The target is TraE, a protein from Enterobacterales. Its binding site combines a helix bearing aromatic side chains with neighbouring strands and loops, where hydrophobic patches lie among charged residues.

Target sequence: MNTQNVNTAAPKSSERCDLNDFETCRLGRFVVRFYAPSSDGVMQGNCNYICHASSEWDAAFRFGQHCKNVHYDIYSVTEKEPVQVVALSSTHYRFVPLSSRYWRCLDTECVVFVTADGAIYDEIMQPSKRYGTLAPIF

Starting minibinder, 89 residues: PPPSKYSRFIQRIFELFDELYRIFLQYERSGSEAAKQELEEALRRIMEQMTDKELDQFMNYVIDEAVQHPEYLDFARLMVKIFLEIIRR

All structures and binding effects described here were inferred by computation, not observed in experiments.

In the starting model, binder helix 1 lay against target Trp57, Ala60 and Phe61. Helix 3 ran from that patch to target Arg101 and Tyr121, and helix 4 covered target Phe113, Glu123 and Met125. This design was the initial lead, and each candidate was made from, and compared with, the current lead.

The first candidate, Phe9Val/Leu84Glu/Arg88Asp, was a much poorer predicted binder. In the lead, binder Phe9 touched target Trp57, while on helix 4 Leu84 rested against target Val111 and Glu123, and Arg88 formed a salt bridge with that glutamate. The variant could not be placed reliably. Two new carboxylates beside target Glu123 probably caused repulsion, although the lost ring may also have mattered.

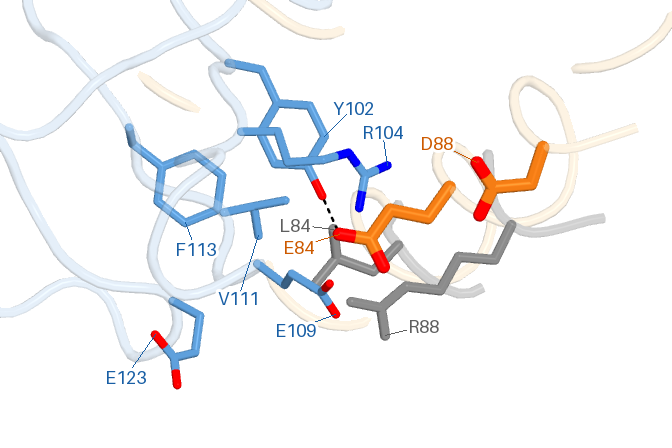
Leu84Glu/Arg88Asp, with old side chains in gray, new ones in orange and target residues, including Arg104, Val111 and Glu123, in blue. Here and below, any dashes link polar atoms that lie close in one sampled model; the text goes by what most predictions agree on, which may be fewer bonds.

With Phe9Leu/Phe83Leu, predicted binding was greatly reduced. The binder's two rings had met separate patches, Phe9 at target Trp57 and Phe83 at target Tyr102 and Phe113. No dependable pose emerged, which suggests that hydrophobicity without a broad aromatic face was insufficient at one or both positions.

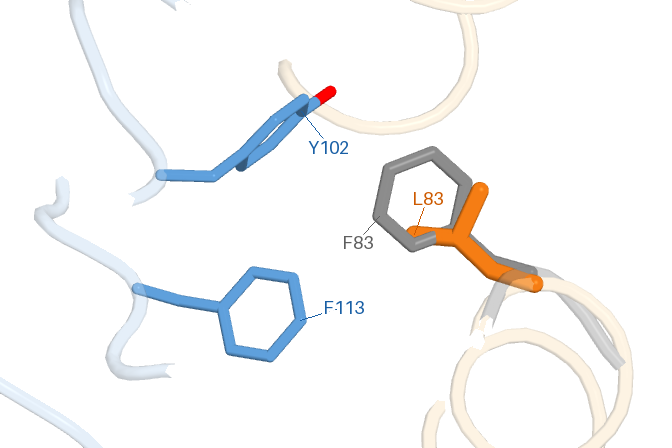
Phe83Leu overlaid on the lead's pose, beside target Tyr102 and Phe113.

Lys5Arg/Ala76Lys was predicted to be deleterious. Binder Arg5 kept the contact with target Trp57 and added a salt bridge to target Glu56. On helix 4, however, Lys76 gave up alanine's contact with target Met125, and neighbouring Arg77 lost its hold on target Ile124. Disturbing this close fit may have outweighed the new charge pair.

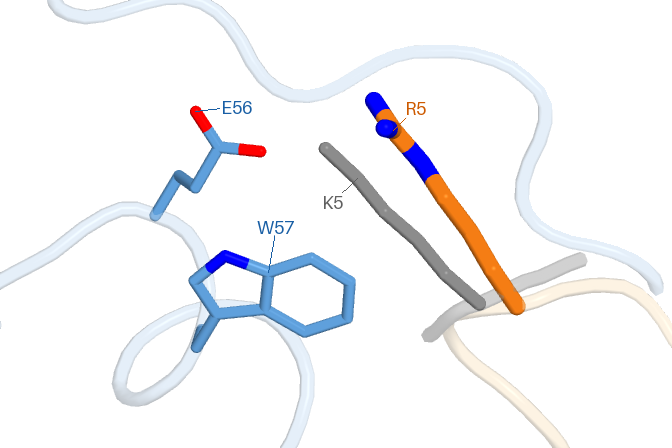
Lys5Arg near target Glu56 and Trp57.

Tyr6Val/Ile63Met was predicted to bind far worse. Binder Tyr6 had hydrogen-bonded to target Glu56 while nestling among target Trp57, Ala60, Ile74 and Val77, and Ile63 on helix 3 had touched target Phe113 and Met125. The variant had no trustworthy pose. Valine probably underfilled the tyrosine's niche, but the more flexible methionine could have contributed.

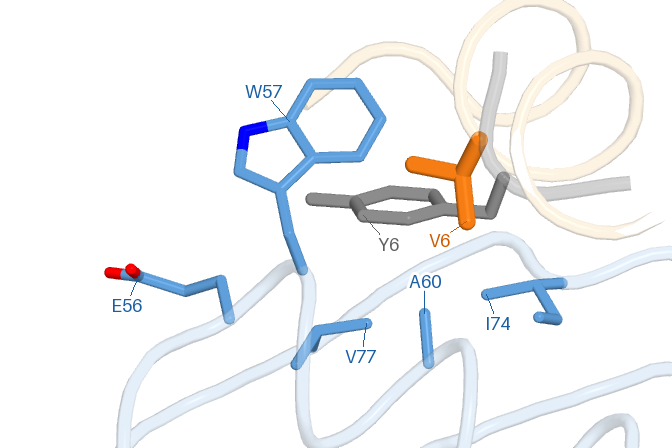
Tyr6Val among target Glu56, Trp57, Ala60, Ile74 and Val77.

Tyr6Trp/Ile10Pro/Phe14Ile, all on helix 1, was expected to reduce affinity sharply. Binder Ile10 and Phe14 had continued the hydrophobic stripe from Tyr6 across target Phe61 and Gly64. No convincing complex was found. Proline interrupts helical hydrogen bonding and is an obvious suspect, though both flanking contact residues changed shape too.

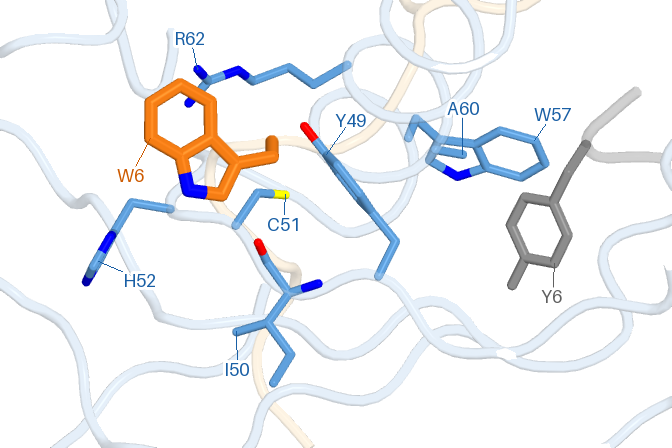
Tyr6Trp superimposed on the lead's pose, near target His52, Trp57 and Ala60.

Tyr6Asp/Ile10Thr made a far poorer predicted binder. Both mutations put smaller, polar groups where the binder had covered the nonpolar surface around target Ala60, and the pose became uncertain. Stripping water from such groups is costly, especially for aspartate, which could explain the result.

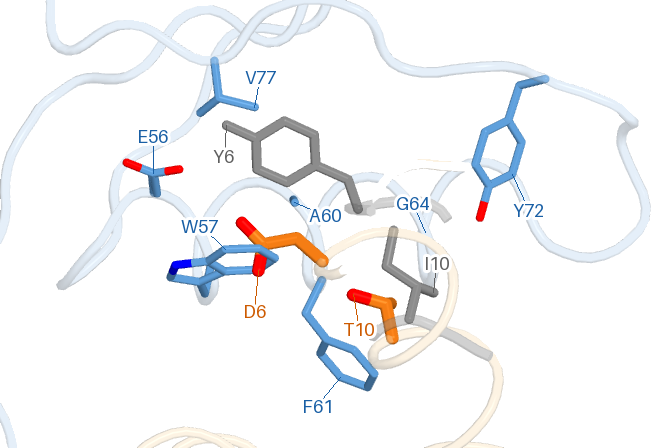
Tyr6Asp/Ile10Thr laid onto the lead's pose, with target Glu56, Trp57, Ala60 and Phe61.

For Asp56Phe/Arg88Glu, the prediction was strongly deleterious. Binder Asp56 on helix 3 had hydrogen-bonded to target Ser99, and binder Arg88 had paired with target Glu123. Without a reliable pose, neither the bulky ring nor the charge reversal could be singled out. Any attraction between the new glutamate and nearby target Arg104 apparently failed to compensate.

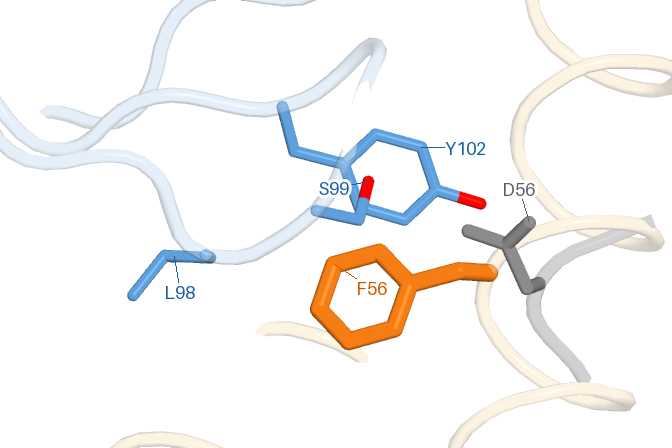
Asp56Phe placed on the lead's pose, near target Leu98, Ser99 and Tyr102.

Lys53Glu/Asp56Val improved predicted binding and became the current lead. On helix 3, Glu53 still lay against target Trp57 and gained a hydrogen bond to target Ser55, while Val56 exchanged the bond to target Ser99 for nonpolar contact with target Tyr102. Binder Asn60 now bonded to target Asp58 and Ser99, and binder Lys5 paired with target Glu56, although some contacts with target Gln65 and Ala116 disappeared. The benefit may have come from either mutation or from this wider rearrangement.

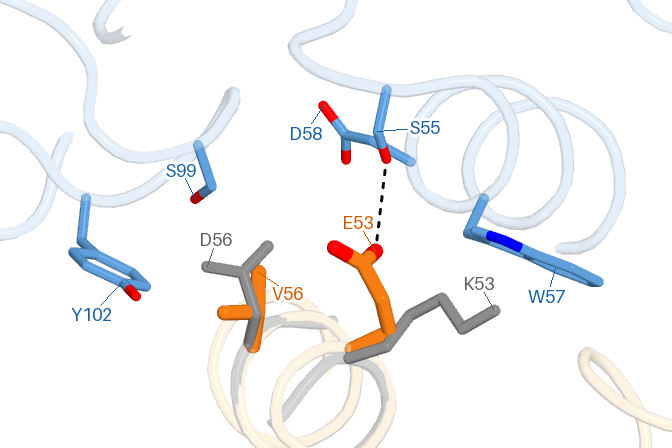
Lys53Glu/Asp56Val with target Ser55, Trp57, Ser99 and Tyr102.

Val56Asp/Gln68Ala was predicted to bind worse than this new lead. The restored aspartate hydrogen-bonded to target Tyr102 in place of valine's packing, and binder Asn60 lost its bond to target Asp58. Binder position 68 had no persistent contact in either form, so the reversal is the likelier cause, though it was not tested alone.

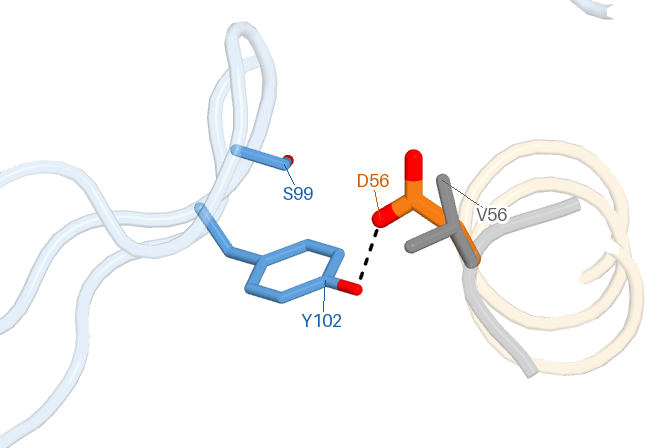
Val56Asp beside target Ser99 and Tyr102.

Predicted binding was reduced by Lys5Gln/Phe83Val. Binder Gln5 still touched target Trp57 but, being neutral, could not keep the salt bridge to target Glu56. Binder Val83 fell out of contact with target Tyr102 and Phe113, presumably because it was too short. Hydrogen bonds from binder Asn60 were lost as well.

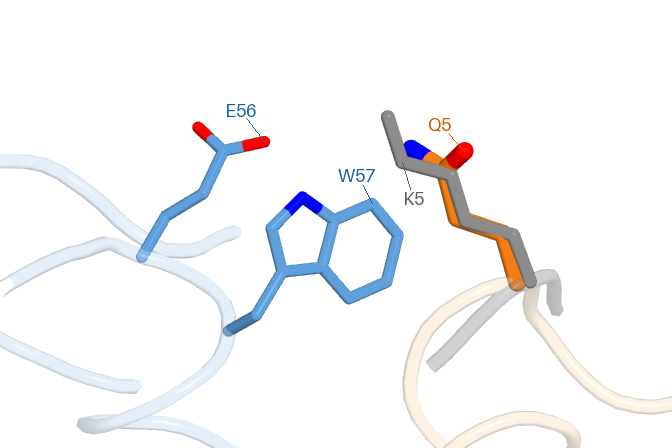
Lys5Gln next to target Glu56 and Trp57.

The candidate Ile13Leu/Tyr61Phe/Arg77Glu was a much poorer predicted binder. In the lead, binder Ile13 and Tyr61 both touched target Phe61, with the tyrosine also hydrogen-bonding to target Lys68. Binder Arg77 bonded to the backbone of target Ile124. The variant found no settled placement, perhaps partly because neither phenylalanine nor glutamate could reproduce those bonds.

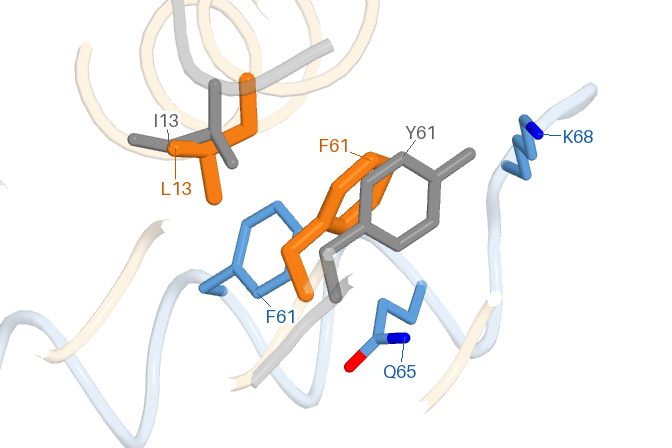
Ile13Leu/Tyr61Phe overlaid on the lead's pose, with target Phe61, Gln65 and Lys68.

Tyr6Glu/Arg89His was expected to reduce affinity greatly. The binder's terminal Arg89 had made no lasting contact, whereas Tyr6 was surrounded by target residues. No reliable pose was obtained, but a carboxylate in that mostly hydrophobic niche, next to target Glu56, seems the more plausible problem.

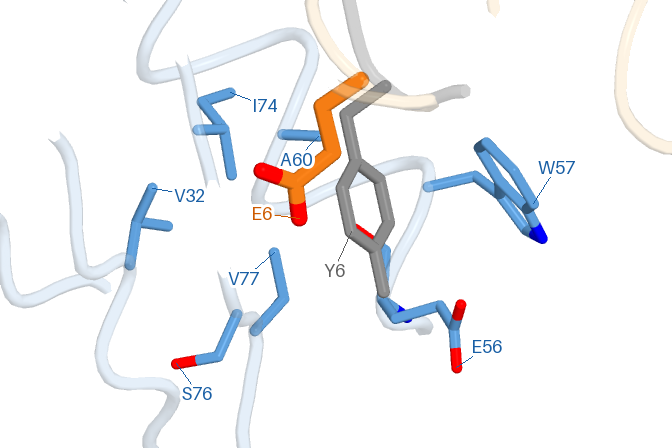
Tyr6Glu laid onto the lead's pose, among target Glu56, Trp57, Ile74 and Val77.

Tyr61Phe/Phe83Leu was predicted to bind worse. Binder Phe61 preserved the packing against target Phe61 and Gln65 but lacked the hydroxyl that had bonded to target Lys68. Binder Leu83 reached target Tyr102 but no longer Phe113. Each conservative mutation thus removed a specific interaction, and either could account for the decline.

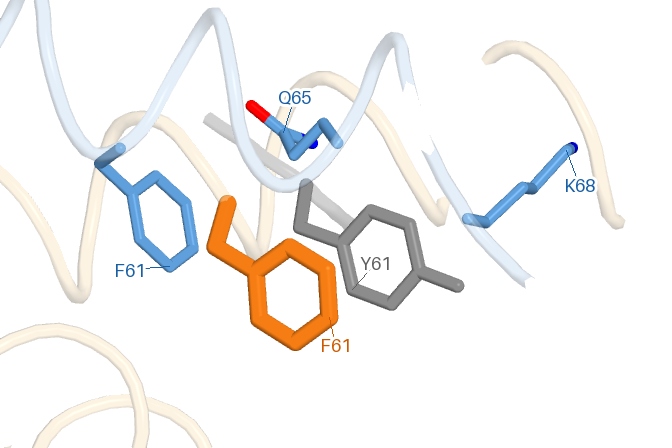
Tyr61Phe facing target Phe61, Gln65 and Lys68.

With Tyr6Phe/Phe9Val/Val67Leu, predicted binding was severely reduced. The mutations removed the binder hydroxyl directed at target Glu56, shrank a side chain lying on target Trp57, and enlarged the helix 3 residue touching target Thr115 and Tyr121. The resulting pose was too uncertain to separate these effects.

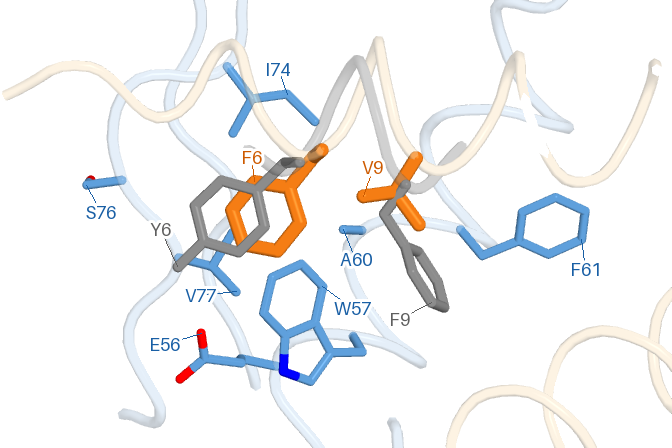
Tyr6Phe/Phe9Val superimposed on the lead's pose, near target Glu56, Trp57 and Ala60.

Ile10Val/Ala66Gly was predicted to be beneficial and was carried forward. Binder Val10 kept contact with target Ala60 and Phe61 but no longer reached Gly64 or Tyr72. Nearby, binder Ser7 gained hydrogen bonds to target Asp73 and the Ile74 backbone, and binder Tyr6 met target Ser76, while the binder's Lys5 salt bridge was lost. The smaller valine may have let helix 1 settle against the target strand. Binder position 66 only grazed target Met125 before and after, so its contacts leave its role unexplained.

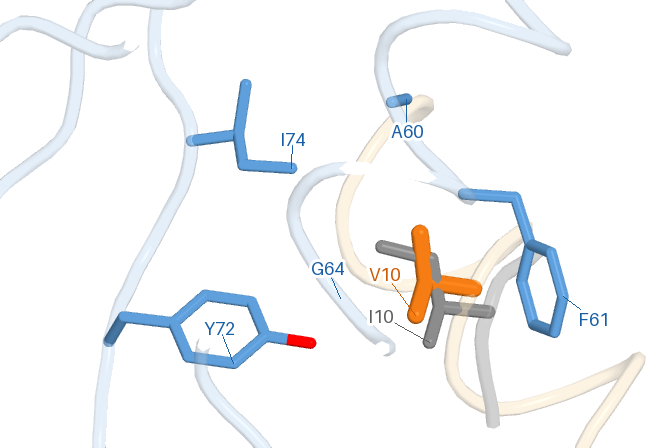
Ile10Val with target Ala60, Phe61, Gly64 and Tyr72.

Gln57Met/Ala76Glu/Phe83Tyr gave a far poorer predicted binder, and its pose shifted. Binder Met57 lay against target Trp57, Asp58 and Phe61 but lacked glutamine's hydrogen bond to that aspartate. On helix 4, Glu76 lost contact with target Met125, and Tyr83 with target Tyr102 and Phe113. Added bulk and polarity may have pushed this helix off its hydrophobic footing.

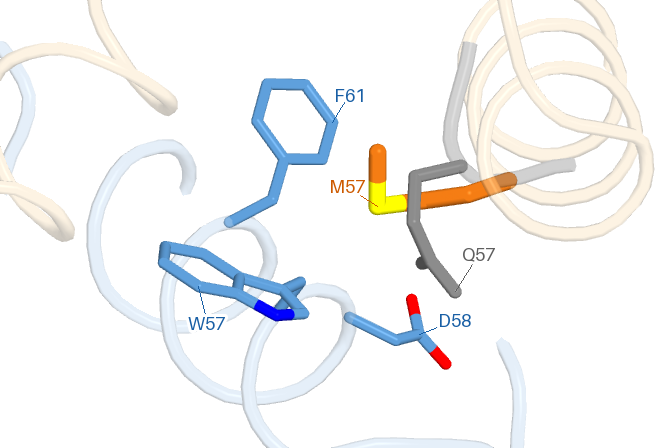
Gln57Met near target Trp57, Asp58 and Phe61, with the old binder laid onto the new pose.

Ser7Thr/Gln11Asn/Val67Ala was expected to enhance affinity and became the current lead. Binder Thr7 kept serine's bonds to target Asp73 and Ile74, and binder position 11 still had no stable contact. Binder Ala67 retained target Tyr121 but not Thr115, while binder Leu73 regained contact with target Met125. A smaller residue on helix 3 may have eased that packing, but these modest changes do not clearly explain the gain.

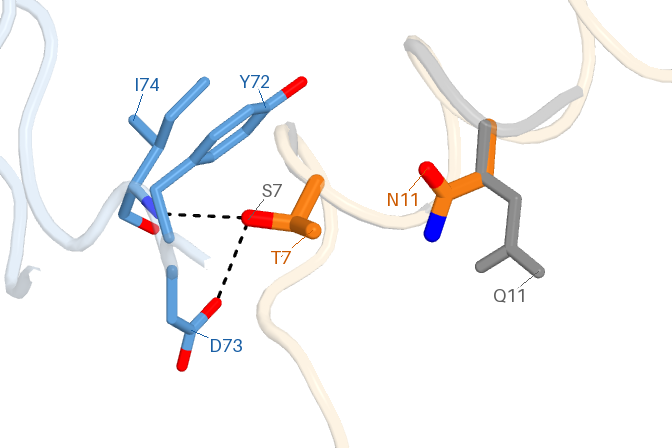
Ser7Thr/Gln11Asn beside target Tyr72, Asp73 and Ile74.

That candidate was the best overall and was predicted to bind far better than the starting design. It carried Ser7Thr/Ile10Val/Gln11Asn/Lys53Glu/Asp56Val/Ala66Gly/Val67Ala.

Final sequence: PPPSKYTRFVNRIFELFDELYRIFLQYERSGSEAAKQELEEALRRIMEQMTDEELVQFMNYVIDEGAQHPEYLDFARLMVKIFLEIIRR

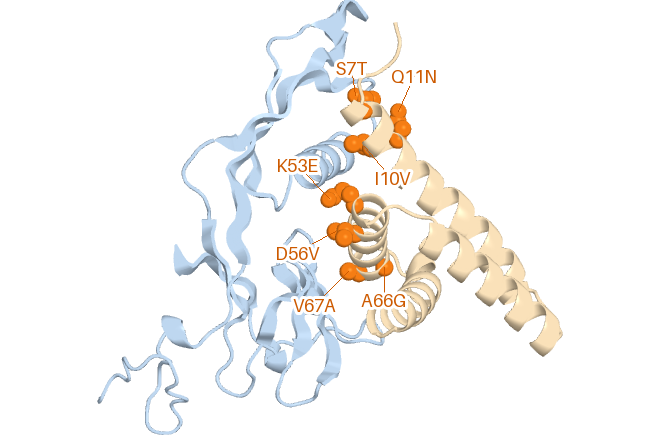
The final complex, with the target in pale blue, the binder in pale orange and side chains that differ from the start as orange spheres.

Because mutations always came in groups, preferences at single positions remain inferences. On binder helix 1, the predictions favor Tyr6 in the niche beside target Glu56, aromatic Phe9 on target Trp57, a hydroxyl at position 7 for target Asp73 and Ile74, and a compact hydrophobe at 10. On helix 3 they favor Glu53 together with Val56, although the valine's contact did not persist in the final model. They also favor hydrogen-bonding Gln57 and Tyr61, and small residues at 66 and 67. On helix 4 they favor keeping small Ala76 against target Met125, Arg77 at the target backbone, hydrophobic Phe83 and Leu84 around target Phe113, and Arg88 opposite target Glu123. They argue against replacing the binder's aromatics at 6, 9 and 83, putting charges on hydrophobic patches, introducing proline into helix 1, or placing acids near target Glu123.